# A minibinder against a Myxococcia nucleotidyltransferase domain

The surface covered by the binder comprised one face of a helix, partly hydrophobic and partly charged, and a neighbouring stretch of loop and strand rich in aspartate. It belongs to a polymerase beta nucleotidyltransferase domain-containing protein from Myxococcia. All structures and outcomes here were computational predictions of the interface, not laboratory measurements.

Target sequence: MDLEPARDRILREVSAVAVIYLFGSAARDDLHASSDVDLAFLADRPLDPVARFALQERIAGDLHRDVDLVDLRTASTVMRVQVIVGGQILFERDPAERALFEASALGAYARLNEARRDILEDVRRSGRVHG

Starting binder, 85 residues: NLRRKVRSIARRLKEIEKRARELIAEPDGPRRARRVRRFLRFFRRMRLQFRAWLDTGDDEDAPAIEKPLATIEWFIRKLEALRRQ

This is the structural model for those sequences.
């Protein structure tokens, strides 16, 4: 699948794009006819939600496929990690900037997992599990 | 100014409304069903935003908010009906 039309449109329509990723099934070369093309971008500021949805639908027209477009500035920690771990880079403005974003997202995810572990250990120590 | 913000957003919604009308006209199928769910999620988020503006705005702001809100609610009803088919 030629993703240059999608990359180029994001770069034209979104100001100050730092990174664009392809992720999900298309990144794994899983070509089911029902599969969405999952795209994510990071820009200096969040994209207006109306503009993001309109852009998503224009890209879907360009590719003749359903598209999910994720704004990484407003995405959850779990979504960011999913994109970073499973994605391919379609564009990066500055590799060092991308590396810092990825390190920060992975760090936030590690802290989330530590908080969850601490809760589970509190339950075990308190004996509430056997209850 | 709330009225100016609302009018700007309503103008930008026109392209999405056009695409929603095209979607409604498409043949049924798995691809259309997925797109219907996407558009419903989007319009439901817009409904929440416009209702919040209506709740916090002055009475003078209400007409500028109510017209786009009615259109959003119309699209929600049409798309919900497609899901029931």
């Amino acid at each position: 699948m030629d993703l240059e039309p999608a990359r180029d449109r994001i770069l034209r329509e979104v100001s100050a794009v730092a990174v664009i990723y392809l992720f999900g099934s298309a990144a794994r070369d899983d070509l089911h006819a029902s599969s969405d093309v999952d795209l994510a971008f990071l820009a200096d500021r969040p994209l207006d939600p109306v503009a993001r949805f309109a852009l998503q639908e224009r890209i879907a027209g360009d590719l003749h496929r359903d598209v999910d477009l994720v704004d990484l500035r407003t995405a959850s920690t779990v979504m960011r990690v999913q994109v970073i771990v499973g994605g391919q880079i379609l564009f990066e403005r500055d590799p060092a900037e991308r590396a810092l974003f990825e390190a920060s997202a992975l760090g936030a995810y590690a802290r989330l997992n530590e908080a969850r572990r601490d809760i589970l250990e509190d339950v075990r120590r308190s004996g509430r599990v056997h209850g | 100014n709330l009225r100016r913000k609302v009018r700007s957003i309503a103008r930008r919604l026109k392209e999405i409304e056009k695409r929603a009308r095209e979607l409604i006209a498409e043949p049924d199928g798995p691809r259309r069903a997925r797109r219907v769910r996407r558009f419903l999620r989007f319009f439901r988020r817009m409904r929440l935003q416009f209702r919040a503006w209506l709740d916090t705005g002055d009475d003078e702001d209400a007409p500028a908010i109510e017209k786009p809100l009615a259109t959003i609610e119309w699209f929600i009803r049409k798309l919900e009906a497609l899901r029931r088919q």

The binder's first helix lay along the target from D48 to R58. Its second helix shared the nonpolar patch at target V50 and F53 and presented four arginines to target D36, E57, D66 and D68. Each design was made from the current lead, initially this starting sequence, and compared with it. Mutations always refer to the binder.

## The charged rim and the nonpolar patch

The first design combined E15D and R35F. E15 had formed a salt bridge with target R58, while R35 paired with target E57 and rested against D66. The mutant was predicted to bind far less avidly than the current lead. No reliable pose emerged, perhaps because one ion pair was shortened and another abolished.

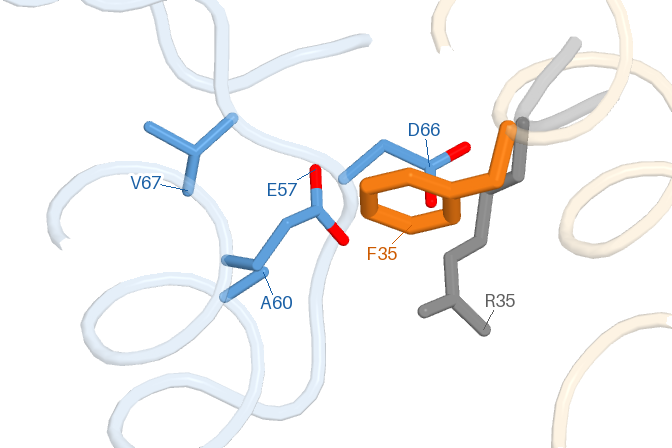
R35F superimposed on the lead's pose near target E57 and D66, with the old side chain gray, the new one orange and target residues blue. Each close-up shows one of several predicted models, with close polar atoms joined by dashes; the text follows the consensus of the predictions, so the two can differ.

R31N and R35H replaced the arginines paired with target D66 and E57, respectively. Judged against the current lead, they conferred greatly diminished predicted binding. The binder could not be placed with confidence. Both replacements are shorter and largely neutral, which probably suited these carboxylates poorly.

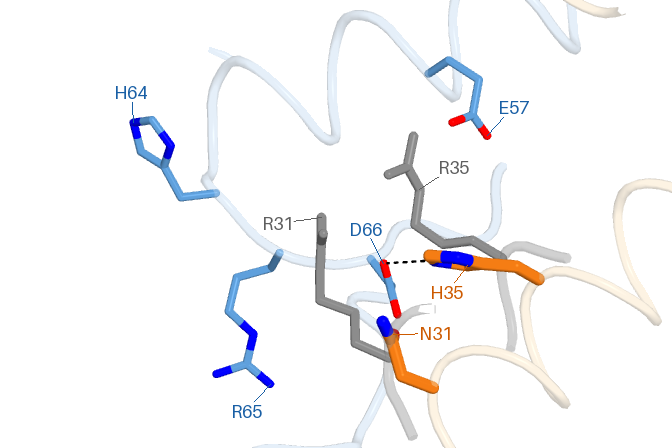
R35H and R31N, with target E57, H64, R65 and D66.

R31K altered the partner of target D66, and F42W enlarged the ring lying on target V50 and F53. Modelled binding dropped sharply, and the pose was uncertain. Although both mutations look conservative, lysine lacks arginine's forked hydrogen-bonding group, and an indole may not have fitted the phenylalanine's space.

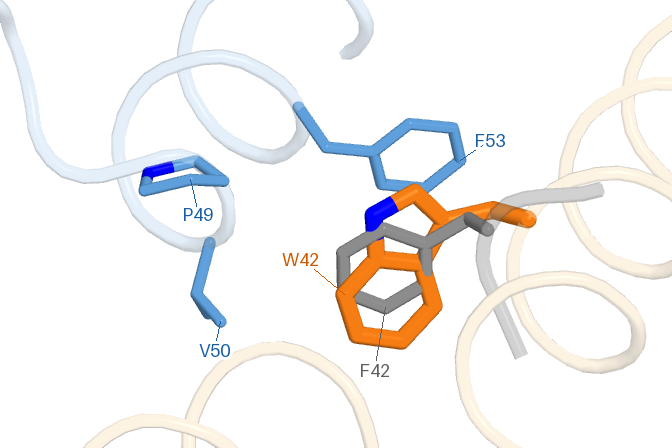
F42W beside target P49, V50 and F53.

E15N was paired with R34M. E15 had bridged to target R58, and R34 had engaged target D36, D66 and the backbone of S34. Afterwards, predicted affinity was much lower. N15 made no persistent contact, M34 only grazed target S34 and D36, and binder R19 came off target R58. Removing charge at both sites was the likely cost.

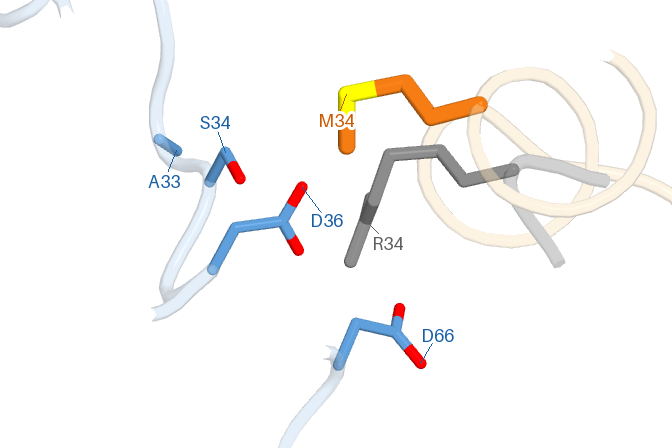
R34M, with target A33, S34, D36 and D66.

E15D, R31K, R34N and R38Q changed the partner of target R58 and three arginines around target D66; R38 had also paired with D36 and D68. This mutant was expected to bind far more weakly than the current lead. D15 lost steady contact and K31 hardly reached target D66. N34 hydrogen-bonded to D66 and Q38 to the target V67 backbone, apparently poor substitutes for salt bridges. Binder I16, R19 and M46 also lost packing contacts.

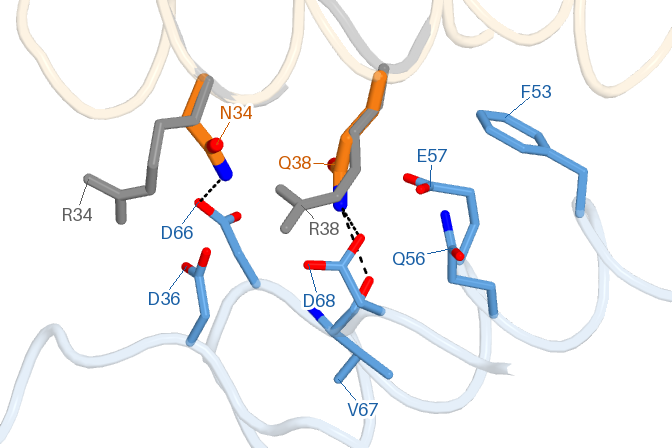
R38Q and R34N, with target D36, D66, V67 and D68.

E15L, R34N, R35K and F42Y together altered the ion pairs with target R58, D36, D66 and E57, and the ring on V50 and F53. Relative to the current lead, they greatly weakened computed binding. With no dependable pose, the loss could not be traced to any one position.

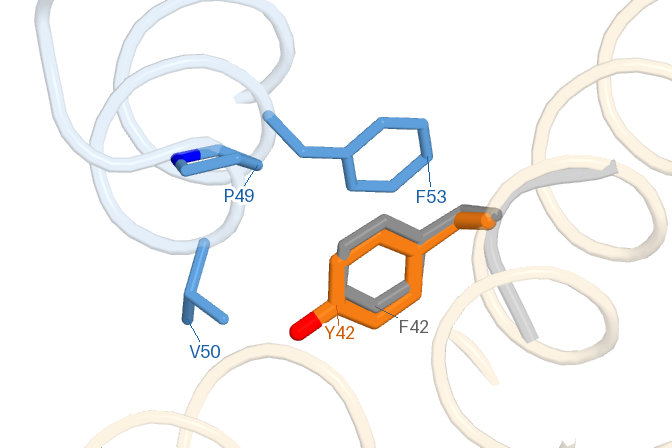
F42Y overlaid on the lead's pose, with target P49, V50 and F53.

L13Y, R31Y, F39Y and F42P came next. L13, F39 and F42 had covered target V50, F53 and E57 between them, and R31 had paired with D66. Predicted binding fell steeply, leaving no convincing arrangement. Proline within the second helix was an obvious suspect, since it interrupts backbone hydrogen bonding, but the other three mutations could have contributed.

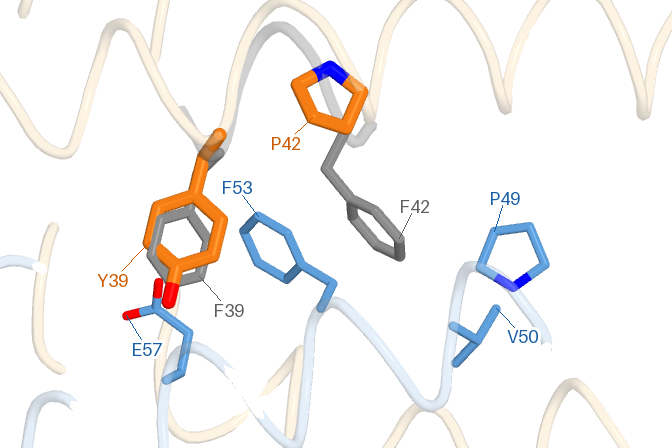
F42P and F39Y overlaid on the lead's pose, with target P49, V50, F53 and E57.

## The aspartate cluster and the adjoining helix

L13T shortened a contact with target V50, and R38G removed the side chain bridging target D36, D66 and D68. The computed affinity was much lower. T13 merely brushed V50, as G38 did target F53. Binder R35 picked up a salt bridge to D66, but E15 and R19 lost contacts with target R58. Less nonpolar cover and a missing charge among the aspartates plausibly accounted for the decline.

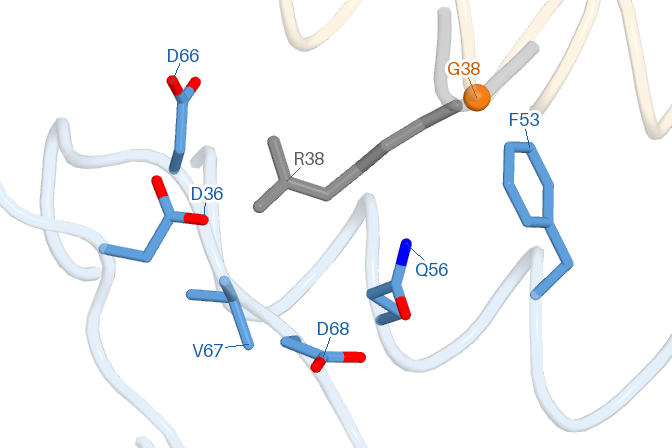
R38G, with target D36, F53, D66 and D68.

I16K, R31W, R34F and F42M replaced two residues on the target's V50, F53 and A54 patch and two arginines at its D66 loop. The mutant was predicted to bind far less avidly than the current lead, and it found no trustworthy pose. Putting a charge on the nonpolar patch and aromatic rings against carboxylates probably mismatched both surfaces.

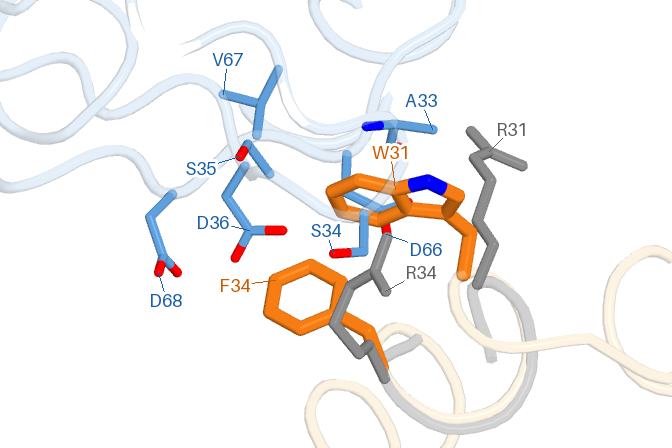
R34F and R31W superimposed on the lead's pose, with target S34, D36 and D66.

R34N and F42Y were then tested as a pair, changing the link to target S34, D36 and D66 and the ring on V50 and F53. Compared with the current lead, they greatly diminished modelled binding. The pose was again unresolved, so the lost charge and the added hydroxyl both remained possible causes.

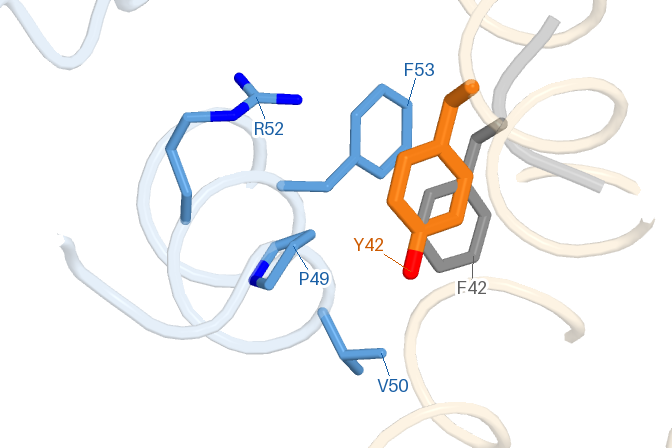
F42Y, with target P49, V50, R52 and F53.

R19W replaced an arginine lying against target E57 and R58, while R38K changed the partner of target D36, D66 and D68. Predicted binding rose, and this design became the current lead. W19 kept both contacts and extended onto target A54. K38 gave up D66 but retained the D36 and D68 salt bridges and hydrogen-bonded to the target V67 backbone. The indole probably offered broader packing without placing a positive charge beside R58, while lysine kept one among the aspartates. Neither mutation was tested alone.

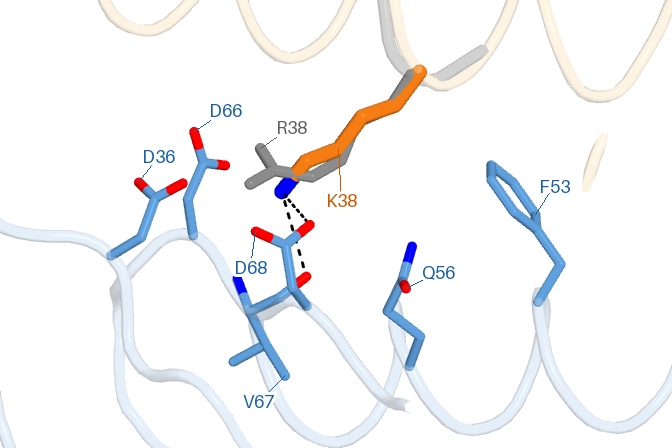
R38K, with target D36, D66, V67 and D68.

On this background, R31M and K38T replaced the residues paired with target D66 and with D36 and D68. Predicted affinity was then much lower. M31 had no lasting contact, T38 settled against target F53, and binder R34 gained packing on D66. Those contacts apparently could not make up for two lost positive charges.

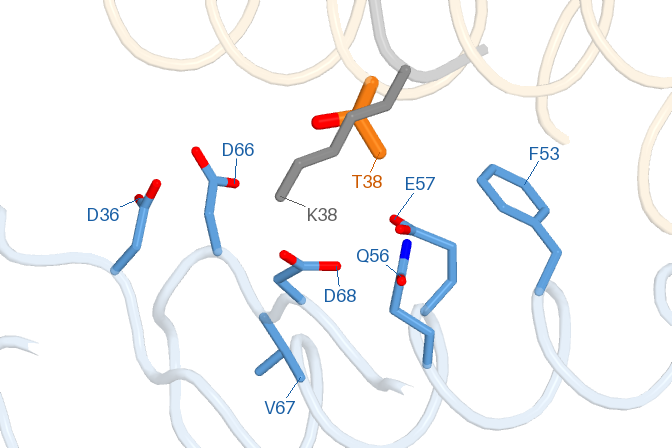
K38T, with target D36, F53, V67 and D68.

## Around target V50 and F53

I16A and F42I trimmed two residues that lay on target F53, with F42 also covering V50. This mutant was expected to bind much less tightly than the current lead. No pose was well supported. Both replacements were nonpolar, suggesting that size and shape mattered as well as hydrophobicity.

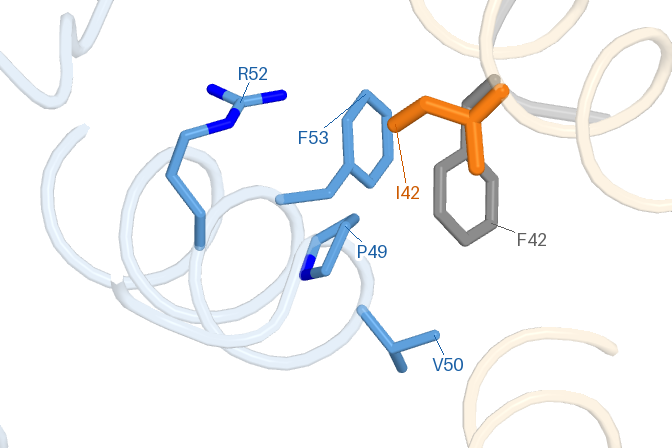
F42I overlaid on the lead's pose, with target P49, V50, R52 and F53.

R12K changed the salt-bridge partner of target D48, and I16M a contact with target F53. Against the current lead, the pair greatly reduced predicted binding. Yet K12 kept the bridge and touched target V50, while M16 covered both F53 and A54. The contacts did not explain this loss.

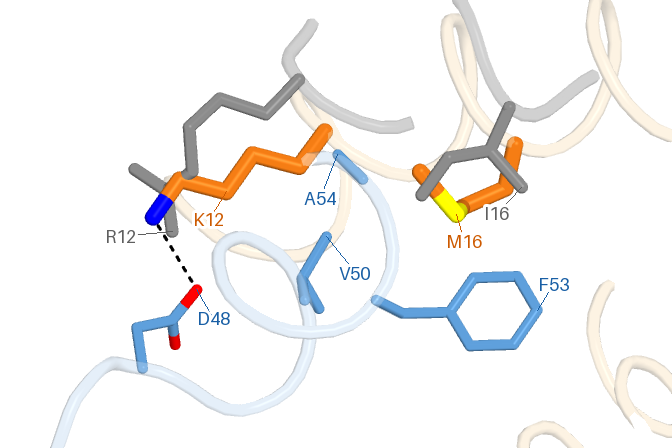
I16M and R12K, with target D48, V50, F53 and A54.

R12L, E15D, W19Y and R34E altered the partners of target D48, R58, the A54–R58 helix face, and D36 and D66, respectively. Modelled binding dropped heavily, with no credible pose. A glutamate facing two aspartates was likely repulsive, although its effect could not be separated from the others.

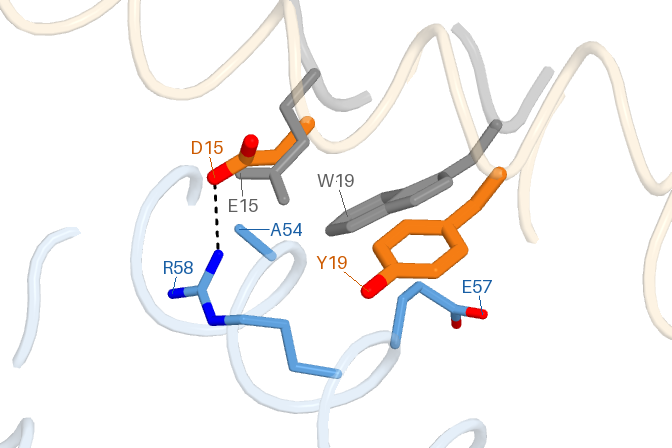
W19Y and E15D, with target A54, E57 and R58.

R31K and F42H revisited the salt bridge to target D66 and the ring on V50 and F53. The computed affinity was far lower, and the binder's placement was uncertain. Lysine may have reached D66 poorly, and histidine offered the patch a smaller, more polar ring.

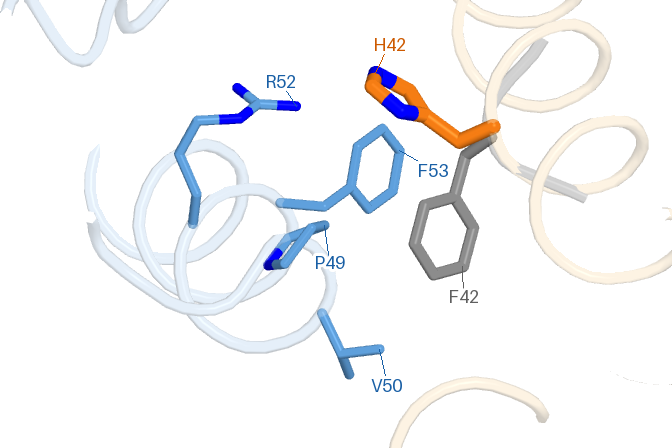
F42H superimposed on the lead's pose, with target P49, V50, R52 and F53.

F42H was also combined with L13M, so that two residues touching target V50 changed while R31 stayed. The mutant was predicted to bind far less avidly than the current lead, again without a secure pose. Keeping R31 was therefore insufficient, which cast suspicion on the shared histidine without clearing M13.

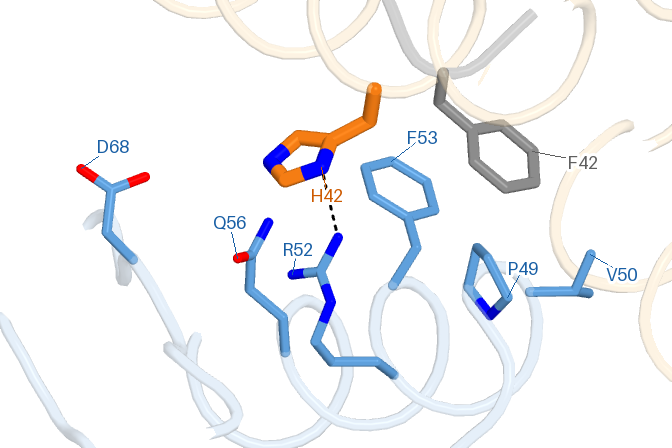
F42H, with target V50, F53, Q56 and D68.

R34D, F42L, R45Q and M46A changed the partner of target D36 and D66, along with three residues covering target P49, V50 and F53. Measured against the current lead, predicted binding was greatly diminished. No firm pose remained; charge repulsion and thinner nonpolar packing may both have contributed.

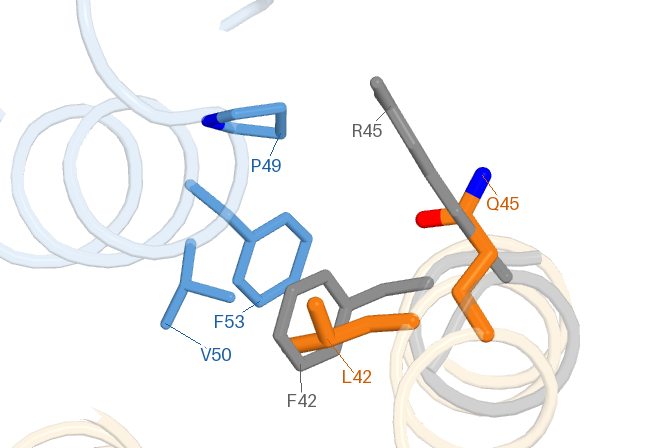
F42L and R45Q, with target P49, V50 and F53.

K5R, G29S, F39Y and F75L were introduced together. Only F39 had made steady contact, lying on target F53 and E57. Modelled binding rose, and this design became the current lead. Y39 preserved the packing and added a hydrogen bond to E57, while the other three positions stayed clear of the target. Binder K38 gained packing on F53, though both it and R34 lost their bridges to target D36. The new hydrogen bond was a plausible benefit, but indirect effects of the other mutations could not be excluded. F39Y had also appeared in the much weaker design containing F42P, so it was no guarantee of improvement.

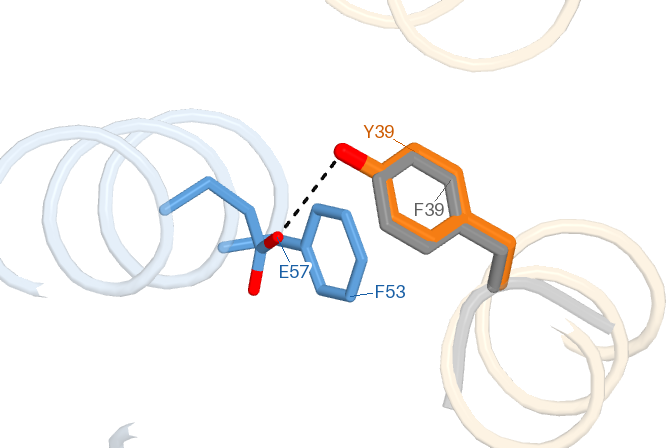
F39Y, with target F53 and E57.

## What the target's surface favors

The best design overall carried K5R, R19W, G29S, R38K, F39Y and F75L. It was predicted to bind better than the starting sequence, with a confidently modelled interface.

Final binder: NLRRRVRSIARRLKEIEKWARELIAEPDSPRRARRVRKYLRFFRRMRLQFRAWLDTGDDEDAPAIEKPLATIEWLIRKLEALRRQ

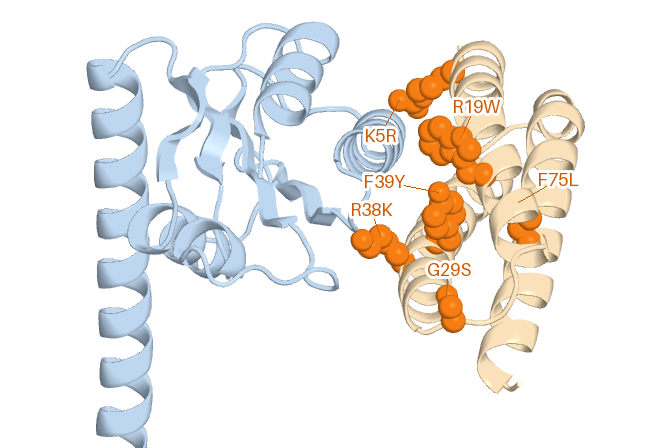
The whole final complex, with the target pale blue, the binder pale orange and side chains that differ from the start as orange spheres.

Because mutations always came in groups, the preferences at individual positions remain inferences. The predictions favored nonpolar cover over target V50, F53 and A54, supplied by binder L13, I16, F42 and M46. Every design that replaced F42 fared much worse, even with another ring. Beside this patch, they favored tryptophan at binder position 19, across target A54, E57 and R58, and tyrosine at 39, combining packing with a hydrogen bond to E57.

Around that core, the predictions favored complementary charges: binder R12 against target D48, E15 against R58, R35 against E57, and R31 and R34 against D66. Lysine served at binder position 38, reaching target D68 and the V67 backbone, but never appeared in an improved design at 12, 31 or 35. Salt bridges to target D36 were absent from the best design. The changes to avoid, on these predictions, were neutral or acidic residues facing the aspartates, shortening or neutralizing E15, and smaller or more polar side chains over V50 and F53 at binder positions 13, 16 and 42.